Researcher: The target is an archaeal 16S rRNA aminocarboxypropyltransferase, and the site spans several loops and helices, including its C-terminal end.

Target sequence: MKGAPYPVILHLSQDDPKKCSARKMARMGKARLITRMEQLPYGSILLDPFSGTALSPADRELFLHRGIVAVDCSWKEAESVFDSFRDRHRMQGRTLPMLLASNPTKFGRWGELSTLEALAAAYFILGERETASDMLSIYTWGVRFLETNIEPLEAYAGCRDSAEVVKVQHEFI

Starting antibody Fv: VH: EVQLVESGGGLVQPGGSLRLSCAASGFTIESSIIHWVRQAPGKGLEWVAYIDAHEGSTDYADSVKGRFTISADTSKNTAYLQMNSLRAEDTAVYYCSRSRSSRYRLMILKYWGQGTLVTVSS VL: DIQMTQSPSSLSASVGDRVTITCRASQAIGNLLAWYQQKPGKAPKLLIYAARFLYSGVPSRFSGSGSGTDFTLTISSLQPEDFATYYCQSLDKYITFGQGTKVEIK

Co-folded model of the target and the binder:
Amino acid sequence: MKGAPYPVILHLSQDDPKKCSARKMARMGKARLITRMEQLPYGSILLDPFSGTALSPADRELFLHRGIVAVDCSWKEAESVFDSFRDRHRMQGRTLPMLLASNPTKFGRWGELSTLEALAAAYFILGERETASDMLSIYTWGVRFLETNIEPLEAYAGCRDSAEVVKVQHEFI
Amino acid sequence: EVQLVESGGGLVQPGGSLRLSCAASGFTIESSIIHWVRQAPGKGLEWVAYIDAHEGSTDYADSVKGRFTISADTSKNTAYLQMNSLRAEDTAVYYCSRSRSSRYRLMILKYWGQGTLVTVSS
Amino acid sequence: DIQMTQSPSSLSASVGDRVTITCRASQAIGNLLAWYQQKPGKAPKLLIYAARFLYSGVPSRFSGSGSGTDFTLTISSLQPEDFATYYCQSLDKYITFGQGTKVEIK
Repeated sequence: MKGAPYPVILHLSQDDPKKCSARKMARMGKARLITRMEQLPYGSILLDPFSGTALSPADRELFLHRGIVAVDCSWKEAESVFDSFRDRHRMQGRTLPMLLASNPTKFGRWGELSTLEALAAAYFILGERETASDMLSIYTWGVRFLETNIEPLEAYAGCRDSAEVVKVQHEFI
Repeated sequence: EVQLVESGGGLVQPGGSLRLSCAASGFTIESSIIHWVRQAPGKGLEWVAYIDAHEGSTDYADSVKGRFTISADTSKNTAYLQMNSLRAEDTAVYYCSRSRSSRYRLMILKYWGQGTLVTVSS
Repeated sequence: DIQMTQSPSSLSASVGDRVTITCRASQAIGNLLAWYQQKPGKAPKLLIYAARFLYSGVPSRFSGSGSGTDFTLTISSLQPEDFATYYCQSLDKYITFGQGTKVEIK
């Protein structure tokens, strides 16, 4: 953990706090939770499902210098939320490649990752496998996420850039 | 190179039967989900059935349930659609298509054959 | 069961035009949607999967967007080879196609 930046979660969700993976990550010391846009780090990687650029190992230098942000919000408001603050904070949007969800609500669905799963996948692809595993350990279903996705995650982590991640993704769909 | 070749189409009377074949090359069907998708003249695409040749699981559209049976012969690398009790509304070009067989179960139809025409007419 | 409704059913456009086609799912499917192109007498061809990823060999003028129930296919500058019928498909375990959108040359 000492060499990698701490993940930041902008928590905008009104969901049940006991079932929120973002709040549990913060409680267990795995992430920093923020609730106001003024707290966003400038120039950081933003996990943005609407971005045209897939996250790849080429982002490692940016990740190490600027960190990574996930946004925990409802799907209904997600696109407008991402547009509203990405430009103000000069954030670098990145989409995760296709992975299977293991969280109980979306088990077995492609791309419907919890905040925990999204950050763990990002850390794995960026070369922080131990940190990713450590994050996932806070839930029993979190450990299954790596088991289910280990083949595509290793393939994505071995890519040079975003274009190669997308090309490799075609092998798993 | 991945190829799918349909055969066995033709003219058949209502109430008749026909068996379609989908011969695969460039991959083994044992690692695949094979689909049949049909298209009536001037109409859109309609999924008909699939078989996961690895697990042996199948599913059918409601419009063909009980009348059509999908099967696979991995030794011949070929899937089949047995069509019984044919009706005029079954008239269509029948395509076979492939998606990946895995625990990922994402039904993306990446590879398609060129289709075989089935005409059900008196 | 999931119903997929495309709009419009047909459109006429000129080379260079920006074309937008929509697809609505009867229930939320996240981003689990694919787009296909079909030319007369030919099998369909995969264009886009998971709502926004271009498949191998698909020109960058094609793009997809949307999530939940509402999805869009956009062709930024229509080319002569793009005149075809376009279908959306749910990627959920229930394989359902939209009824198709025919793009015709003006």

Modeller: Every structure and binding effect here is computed, not measured. Antibody residues carry HC (heavy chain) or LC (light chain) and are numbered sequentially along each chain. Unlabelled residues are the target's.

Researcher: What comes of HC Arg100Lys + LC Gly30Ser?

Modeller: HC Arg100, in CDR-H3, hydrogen-bonds to the Glu171 backbone and lies against Phe172 and Ile173. LC Gly30, in CDR-L1, grazes Glu112. Predicted binding is stronger, making this the best design so far. The lysine keeps the arginine's contacts, while the serine packs against Glu112 and hydrogen-bonds to it. That bond may explain the gain, though neither substitution is tested alone.

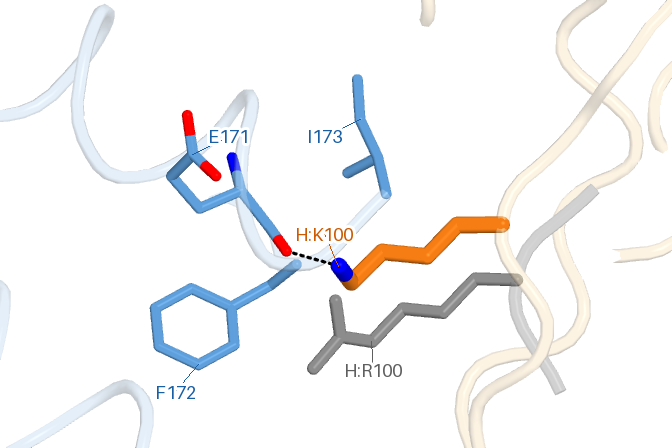
HC Arg100Lys beside Glu171, Phe172 and Ile173, with the old side chain gray, the new one orange and target residues blue. In every panel, a dashed line is a polar contact in that particular model; the description keeps to bonds found in a majority of the models.

Researcher: And HC Arg103Ile?

Modeller: This CDR-H3 arginine hydrogen-bonds to the Thr148 backbone. Predicted binding is about the same, so the substitution is not kept. Isoleucine rests on Leu100 instead, apparently an even trade of polar for hydrophobic contact.

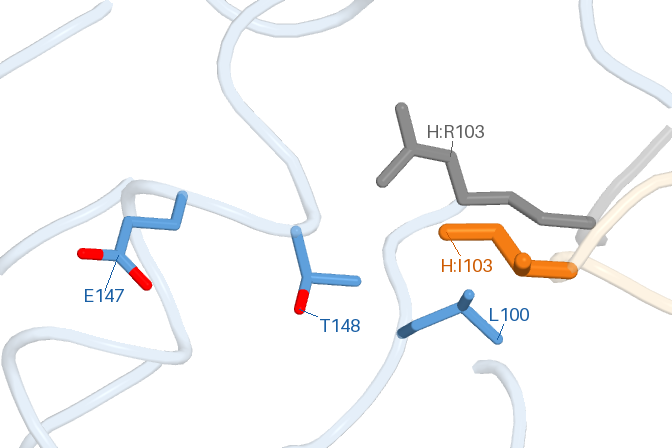
HC Arg103Ile with Leu100, Glu147 and Thr148.

Researcher: How does HC Tyr104Val + LC Arg52Met fare?

Modeller: HC Tyr104 lies against Leu100, Trp110, Pro152 and Phe172, its backbone bonded to Trp110. LC Arg52, in CDR-L2, hydrogen-bonds to the Pro49 and Phe50 backbone and leans on Phe50. The mutant is less likely to bind, by the model, and is dropped. It has no reliable pose, but valine may be too small to replace the ring, and methionine cannot make the arginine's bonds.

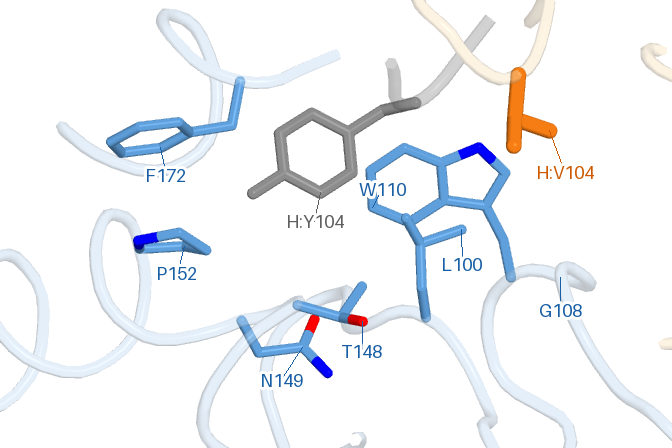
HC Tyr104Val among Leu100, Trp110, Pro152 and Phe172.

Researcher: What about LC Arg52Met + LC Tyr55Asn?

Modeller: LC Arg52 holds the Pro49–Phe50 backbone, and LC Tyr55 rests against His170. Predicted binding is weaker, with no dependable placement, so the pair is set aside. Sharing LC Arg52Met with the previous mutant makes that substitution a suspect, although losing the ring against His170 could also matter.

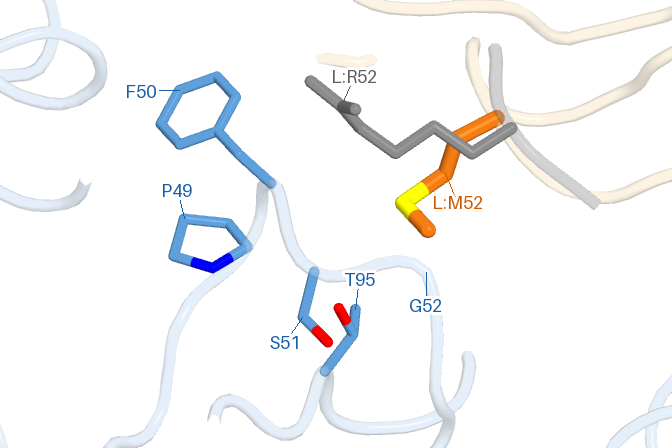
LC Arg52Met near Pro49, Phe50 and Ser51.

Researcher: And HC Leu106Val + LC Tyr49Ser?

Modeller: HC Leu106, in CDR-H3, touches Trp110 and Ile173. LC Tyr49, a framework residue, hydrogen-bonds to Gln169 and His170 and packs against both and Ile173. This mutant is far less likely to bind, by the model, and is discarded. Its pose is uncertain, but both side chains shrink, plausibly leaving gaps.

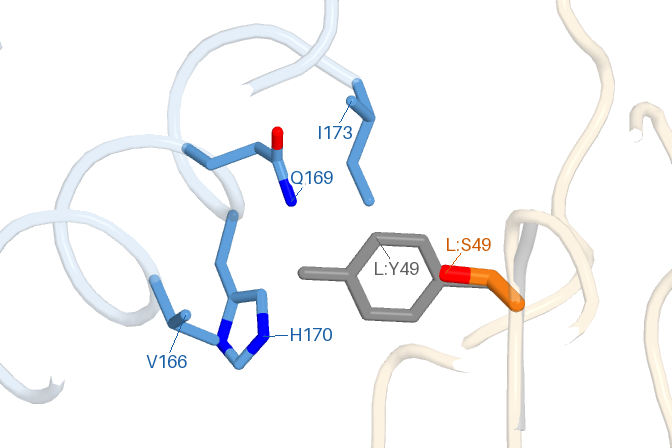
LC Tyr49Ser, laid onto the earlier design's pose, with Gln169, His170 and Ile173.

Researcher: What does LC Asn31Ser + LC Leu54Thr do?

Modeller: LC Asn31 only brushes Met98 and Trp110, and LC Leu54 does likewise with Val166 and His170. Predicted binding hardly moves, and neither substitution is kept. The serine makes no lasting contact and the threonine stays marginal, so little seems gained or lost.

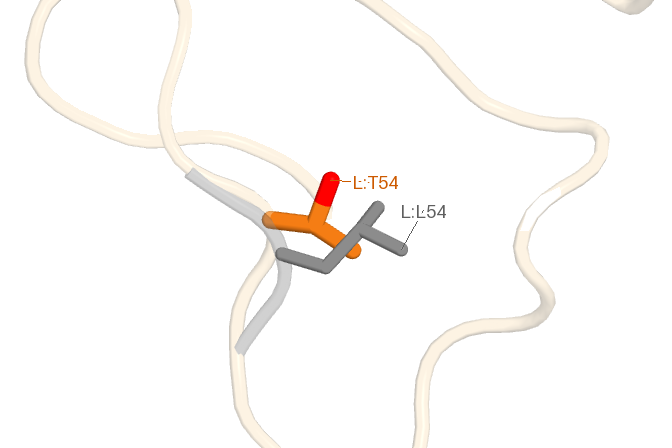
LC Leu54Thr, with no target residue close enough to be drawn.

Researcher: And LC Tyr49Trp?

Modeller: The tyrosine bonds to Gln169 and His170 and lies against Ile173. Predicted binding is much weaker, so the tyrosine stays. No convincing pose emerges, and this single substitution shows that being aromatic is not enough here. Tryptophan is bulkier and lacks the hydroxyl, so it probably fits this helix poorly.

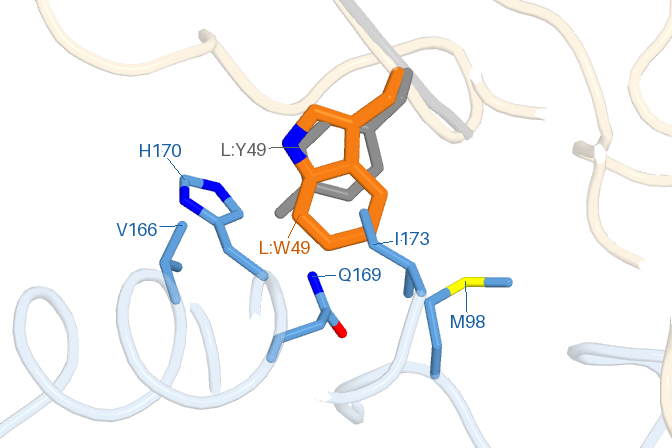
LC Tyr49Trp, laid onto the earlier design's pose, with Met98, Gln169, His170 and Ile173.

Researcher: How about LC Ala28Gln?

Modeller: This CDR-L1 alanine has no regular contact with the target. The mutant is about as likely to bind, by the model, and is not adopted. Glutamine just reaches Trp75, presumably too lightly to matter.

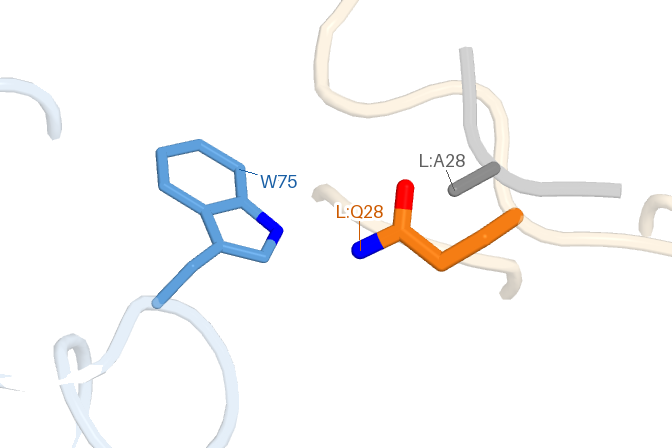
LC Ala28Gln near Trp75.

Researcher: What happens with HC Arg103Asp + HC Leu106Phe + LC Tyr49Phe + LC Arg52Lys?

Modeller: In that order, the old residues contact the Thr148 backbone; Trp110 and Ile173; Gln169, His170 and Ile173; and Pro49 and Phe50. Predicted binding is far weaker, and the set is dropped without a trustworthy pose. It reverses a charge, enlarges a leucine, and removes a hydroxyl and a guanidinium group, any of which could be responsible.

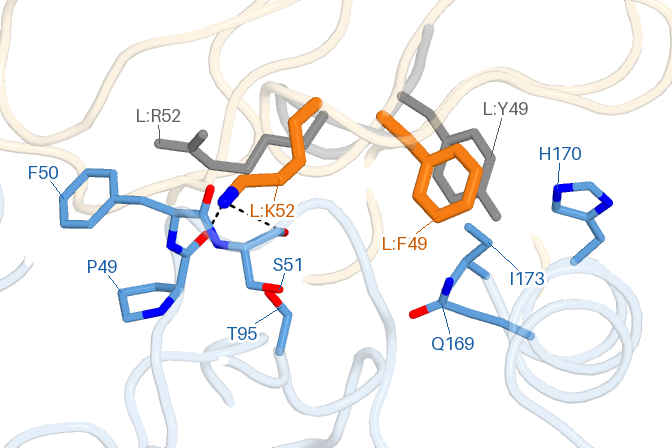
LC Tyr49Phe and LC Arg52Lys with Pro49, Phe50, Gln169 and His170.

Researcher: And HC Tyr104Phe?

Modeller: The tyrosine sits among Leu100, Trp110, Pro152 and Phe172. This mutant is more likely to bind, by the model, and becomes the best design so far. Phenylalanine keeps the backbone bond to Trp110 and now packs against Leu100, Phe107 and Gly108. Elsewhere, LC Ser56 gains a hydrogen bond to His170, and LC Leu32 eases off Trp110. Shedding the hydroxyl probably lets the ring settle better in nonpolar surroundings, while keeping bulk that valine lacks.

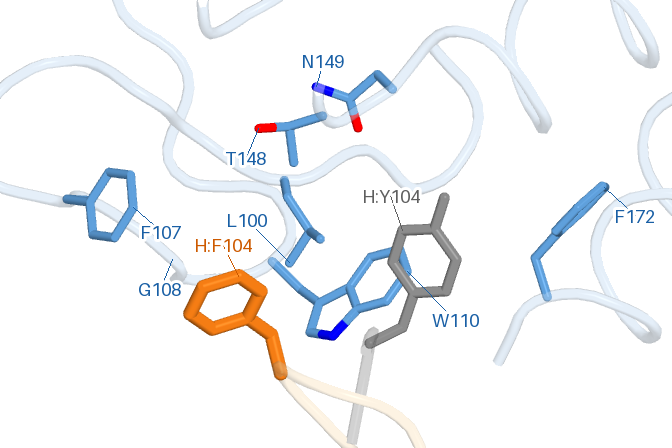
HC Tyr104Phe with Leu100, Phe107, Gly108 and Trp110.

Researcher: What of HC Leu106Ile + LC Leu32Val?

Modeller: HC Leu106 rests on Trp110, and LC Leu32 skims Met98, Arg109 and Trp110. Predicted binding is much weaker, so both leucines remain. There is no reliable pose to inspect. Both replacements branch close to the backbone, which might disturb the fit around Trp110 despite their similar chemistry.

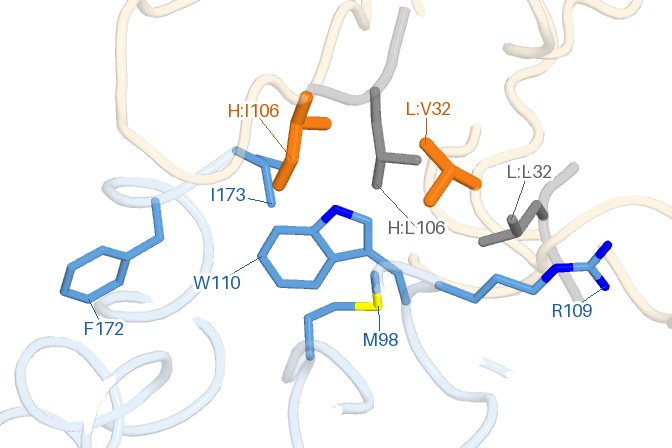
HC Leu106Ile and LC Leu32Val around Met98, Arg109 and Trp110.

Researcher: And LC Leu32Val + LC Asp92Asn?

Modeller: LC Leu32 makes those same light contacts, while LC Asp92, in CDR-L3, forms a salt bridge with Arg109. By the model, the mutant is much less likely to bind, and it is dropped. Its placement is unresolved. Neutral asparagine cannot keep the salt bridge, but the valine, shared with the previous mutant, is equally suspect.

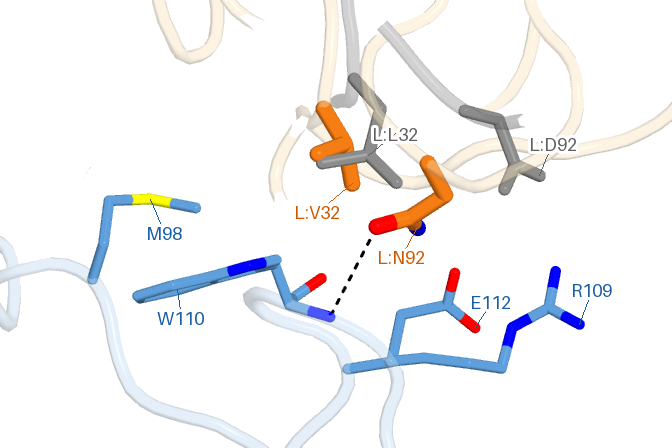
LC Leu32Val and LC Asp92Asn near Arg109, Trp110 and Glu112.

Researcher: How does LC Ser30Gly + LC Arg52Asn + LC Phe53Ile + LC Asp92Gly turn out?

Modeller: LC Ser30 touches Glu112, LC Arg52 holds Pro49 and Phe50, LC Phe53 covers Thr95, Met98, Val166 and Gln169, and LC Asp92 pairs with Arg109. Predicted binding is far weaker, and nothing is kept. No clear pose forms. Losing several polar anchors together could explain this, but no single substitution can be blamed.

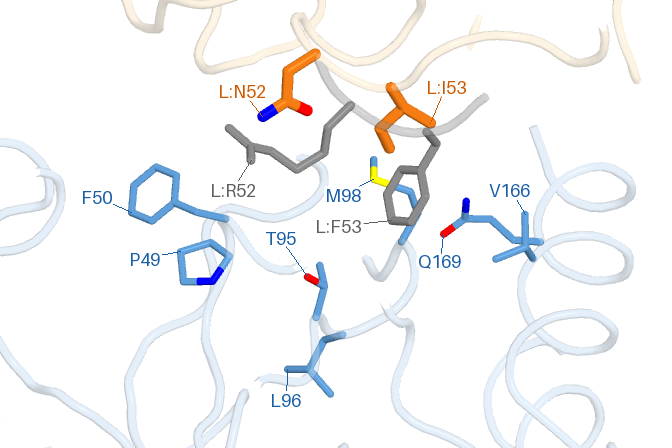
LC Phe53Ile and LC Arg52Asn with Pro49, Phe50, Met98 and Gln169.

Researcher: And LC Tyr49Arg + LC Phe53Asp + LC Leu54Gly + LC Asp92Phe?

Modeller: LC Tyr49 engages Gln169, His170 and Ile173, LC Phe53 covers the Met98 patch, LC Leu54 grazes Val166 and His170, and LC Asp92 bridges to Arg109. The mutant is far less likely to bind, by the model, and is discarded. It has no credible pose, perhaps because charges replace two packing rings while the salt bridge disappears.

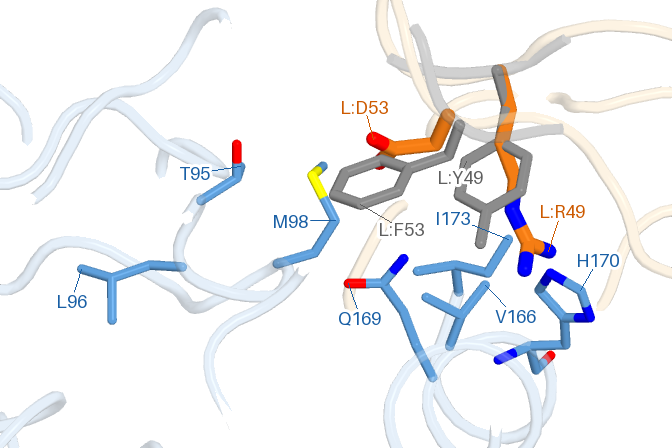
LC Phe53Asp and LC Tyr49Arg, laid onto the earlier design's pose, with Met98, Gln169 and His170.

Researcher: What about HC Arg103Ile + LC Asn31Lys + LC Leu32Asp + LC Phe53Ile?

Modeller: HC Arg103 now only brushes Phe107, LC Asn31 has no steady partner, LC Leu32 skims Met98, Arg109 and Trp110, and LC Phe53 covers the Met98 patch. Predicted binding is stronger, and this is now the best design so far.

The pose shifts. HC Ile103 packs against Leu100 and Pro152, LC Lys31 lies along Trp110, LC Asp32 hydrogen-bonds to Trp110, and LC Ile53 keeps Met98. HC Ser102 gains a bond to the Phe172 backbone. HC Phe104 picks up Met98 and Leu99, giving up Phe107, Gly108 and its backbone bond to Trp110. Firmer contact with Trp110 from CDR-L1 may help, but the credit belongs to the set: HC Arg103Ile alone made little difference earlier.

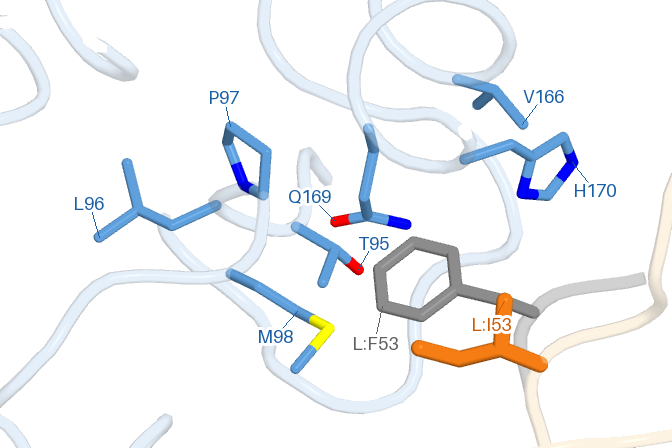
LC Phe53Ile with Thr95, Met98, Val166 and Gln169.

Researcher: And HC Lys100Ile + LC Lys31Phe?

Modeller: HC Lys100 bonds to the Glu171 backbone and lies against Phe172 and Ile173, while LC Lys31 rests on Trp110. Predicted binding is much weaker, so both lysines stay. The isoleucine retains only Ile173, and the phenylalanine still touches Trp110. Extra packing from HC Ser102, HC Leu106 and LC Asp32 does not compensate. Losing a long, positive side chain near the C-terminus may be the cost, though the substitutions are not separated.

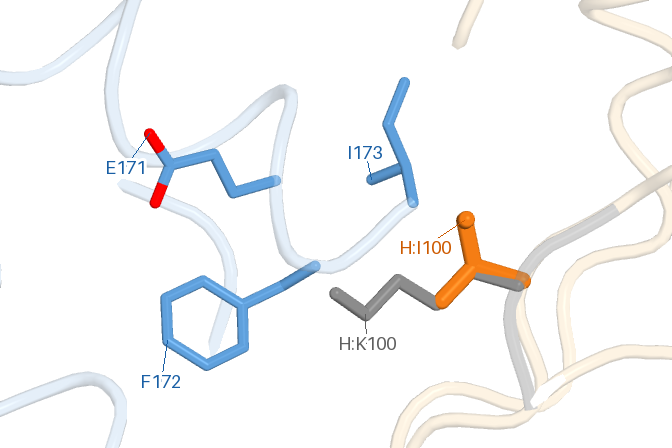
HC Lys100Ile beside Glu171, Phe172 and Ile173.

Researcher: What does HC His54Lys + HC Ile108Val give?

Modeller: HC His54, in CDR-H2, has no stable target contact, and HC Ile108, in CDR-H3, touches Ile173. The mutant is more likely to bind, by the model, and is carried forward. The lysine likewise finds no partner, the valine still touches Ile173, and LC Arg52 gains a bond to the Pro49 backbone. These contacts do not clearly explain the improvement.

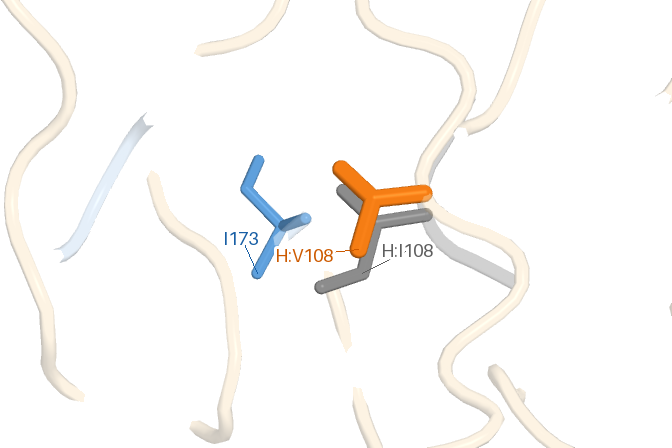
HC Ile108Val against Ile173.

Researcher: Which design is best overall?

Modeller: That one, with HC His54Lys + HC Arg100Lys + HC Arg103Ile + HC Tyr104Phe + HC Ile108Val + LC Gly30Ser + LC Asn31Lys + LC Leu32Asp + LC Phe53Ile. Its predicted binding is far stronger than the starting design's, with moderate confidence in the interface.

Final sequence: VH: EVQLVESGGGLVQPGGSLRLSCAASGFTIESSIIHWVRQAPGKGLEWVAYIDAKEGSTDYADSVKGRFTISADTSKNTAYLQMNSLRAEDTAVYYCSRSKSSIFRLMVLKYWGQGTLVTVSS VL: DIQMTQSPSSLSASVGDRVTITCRASQAISKDLAWYQQKPGKAPKLLIYAARILYSGVPSRFSGSGSGTDFTLTISSLQPEDFATYYCQSLDKYITFGQGTKVEIK

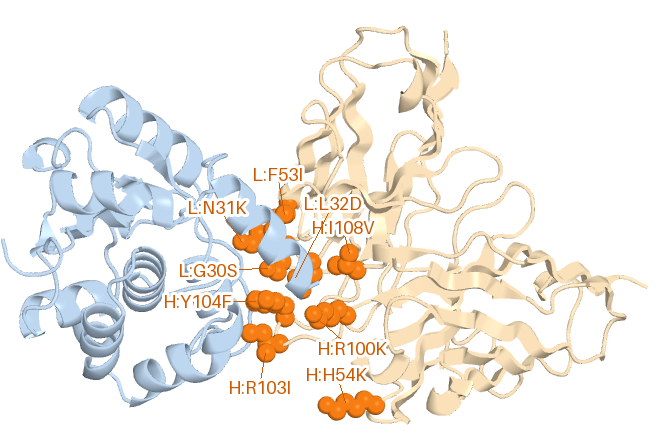
The final complex, with the target pale blue, the binder pale orange and side chains that differ from the start as orange spheres.

Researcher: So what does this target want from a binder?

Modeller: The predictions favor hydrophobic cover over Met98, Leu100, Trp110 and Pro152, shared among HC Ile103, HC Phe104, HC Leu106 and LC Ile53. At HC 104, they prefer phenylalanine to tyrosine. Beside that patch, LC Lys31 packs on Trp110, LC Asp32 bonds to it, and LC Ser30 offers a hydroxyl to Glu112.

Around His170 to Ile173, they favor polar groups combined with packing: LC Tyr49 and LC Tyr55 against His170, HC Lys100 and HC Val108 against Ile173, and HC Ser102 and HC Lys110 bonding to the target's backbone. LC Arg52 supplies hydrogen bonds to the Pro49–Phe50 loop.

The clearest thing to avoid is tryptophan at LC 49. The predictions also disfavor every mutant that replaces LC Tyr49, LC Arg52, LC Asp92 or HC Leu106, or puts valine at LC 32 or HC 104, or isoleucine at HC 100. Those warnings rest mostly on combined substitutions, so they are less certain for any one position.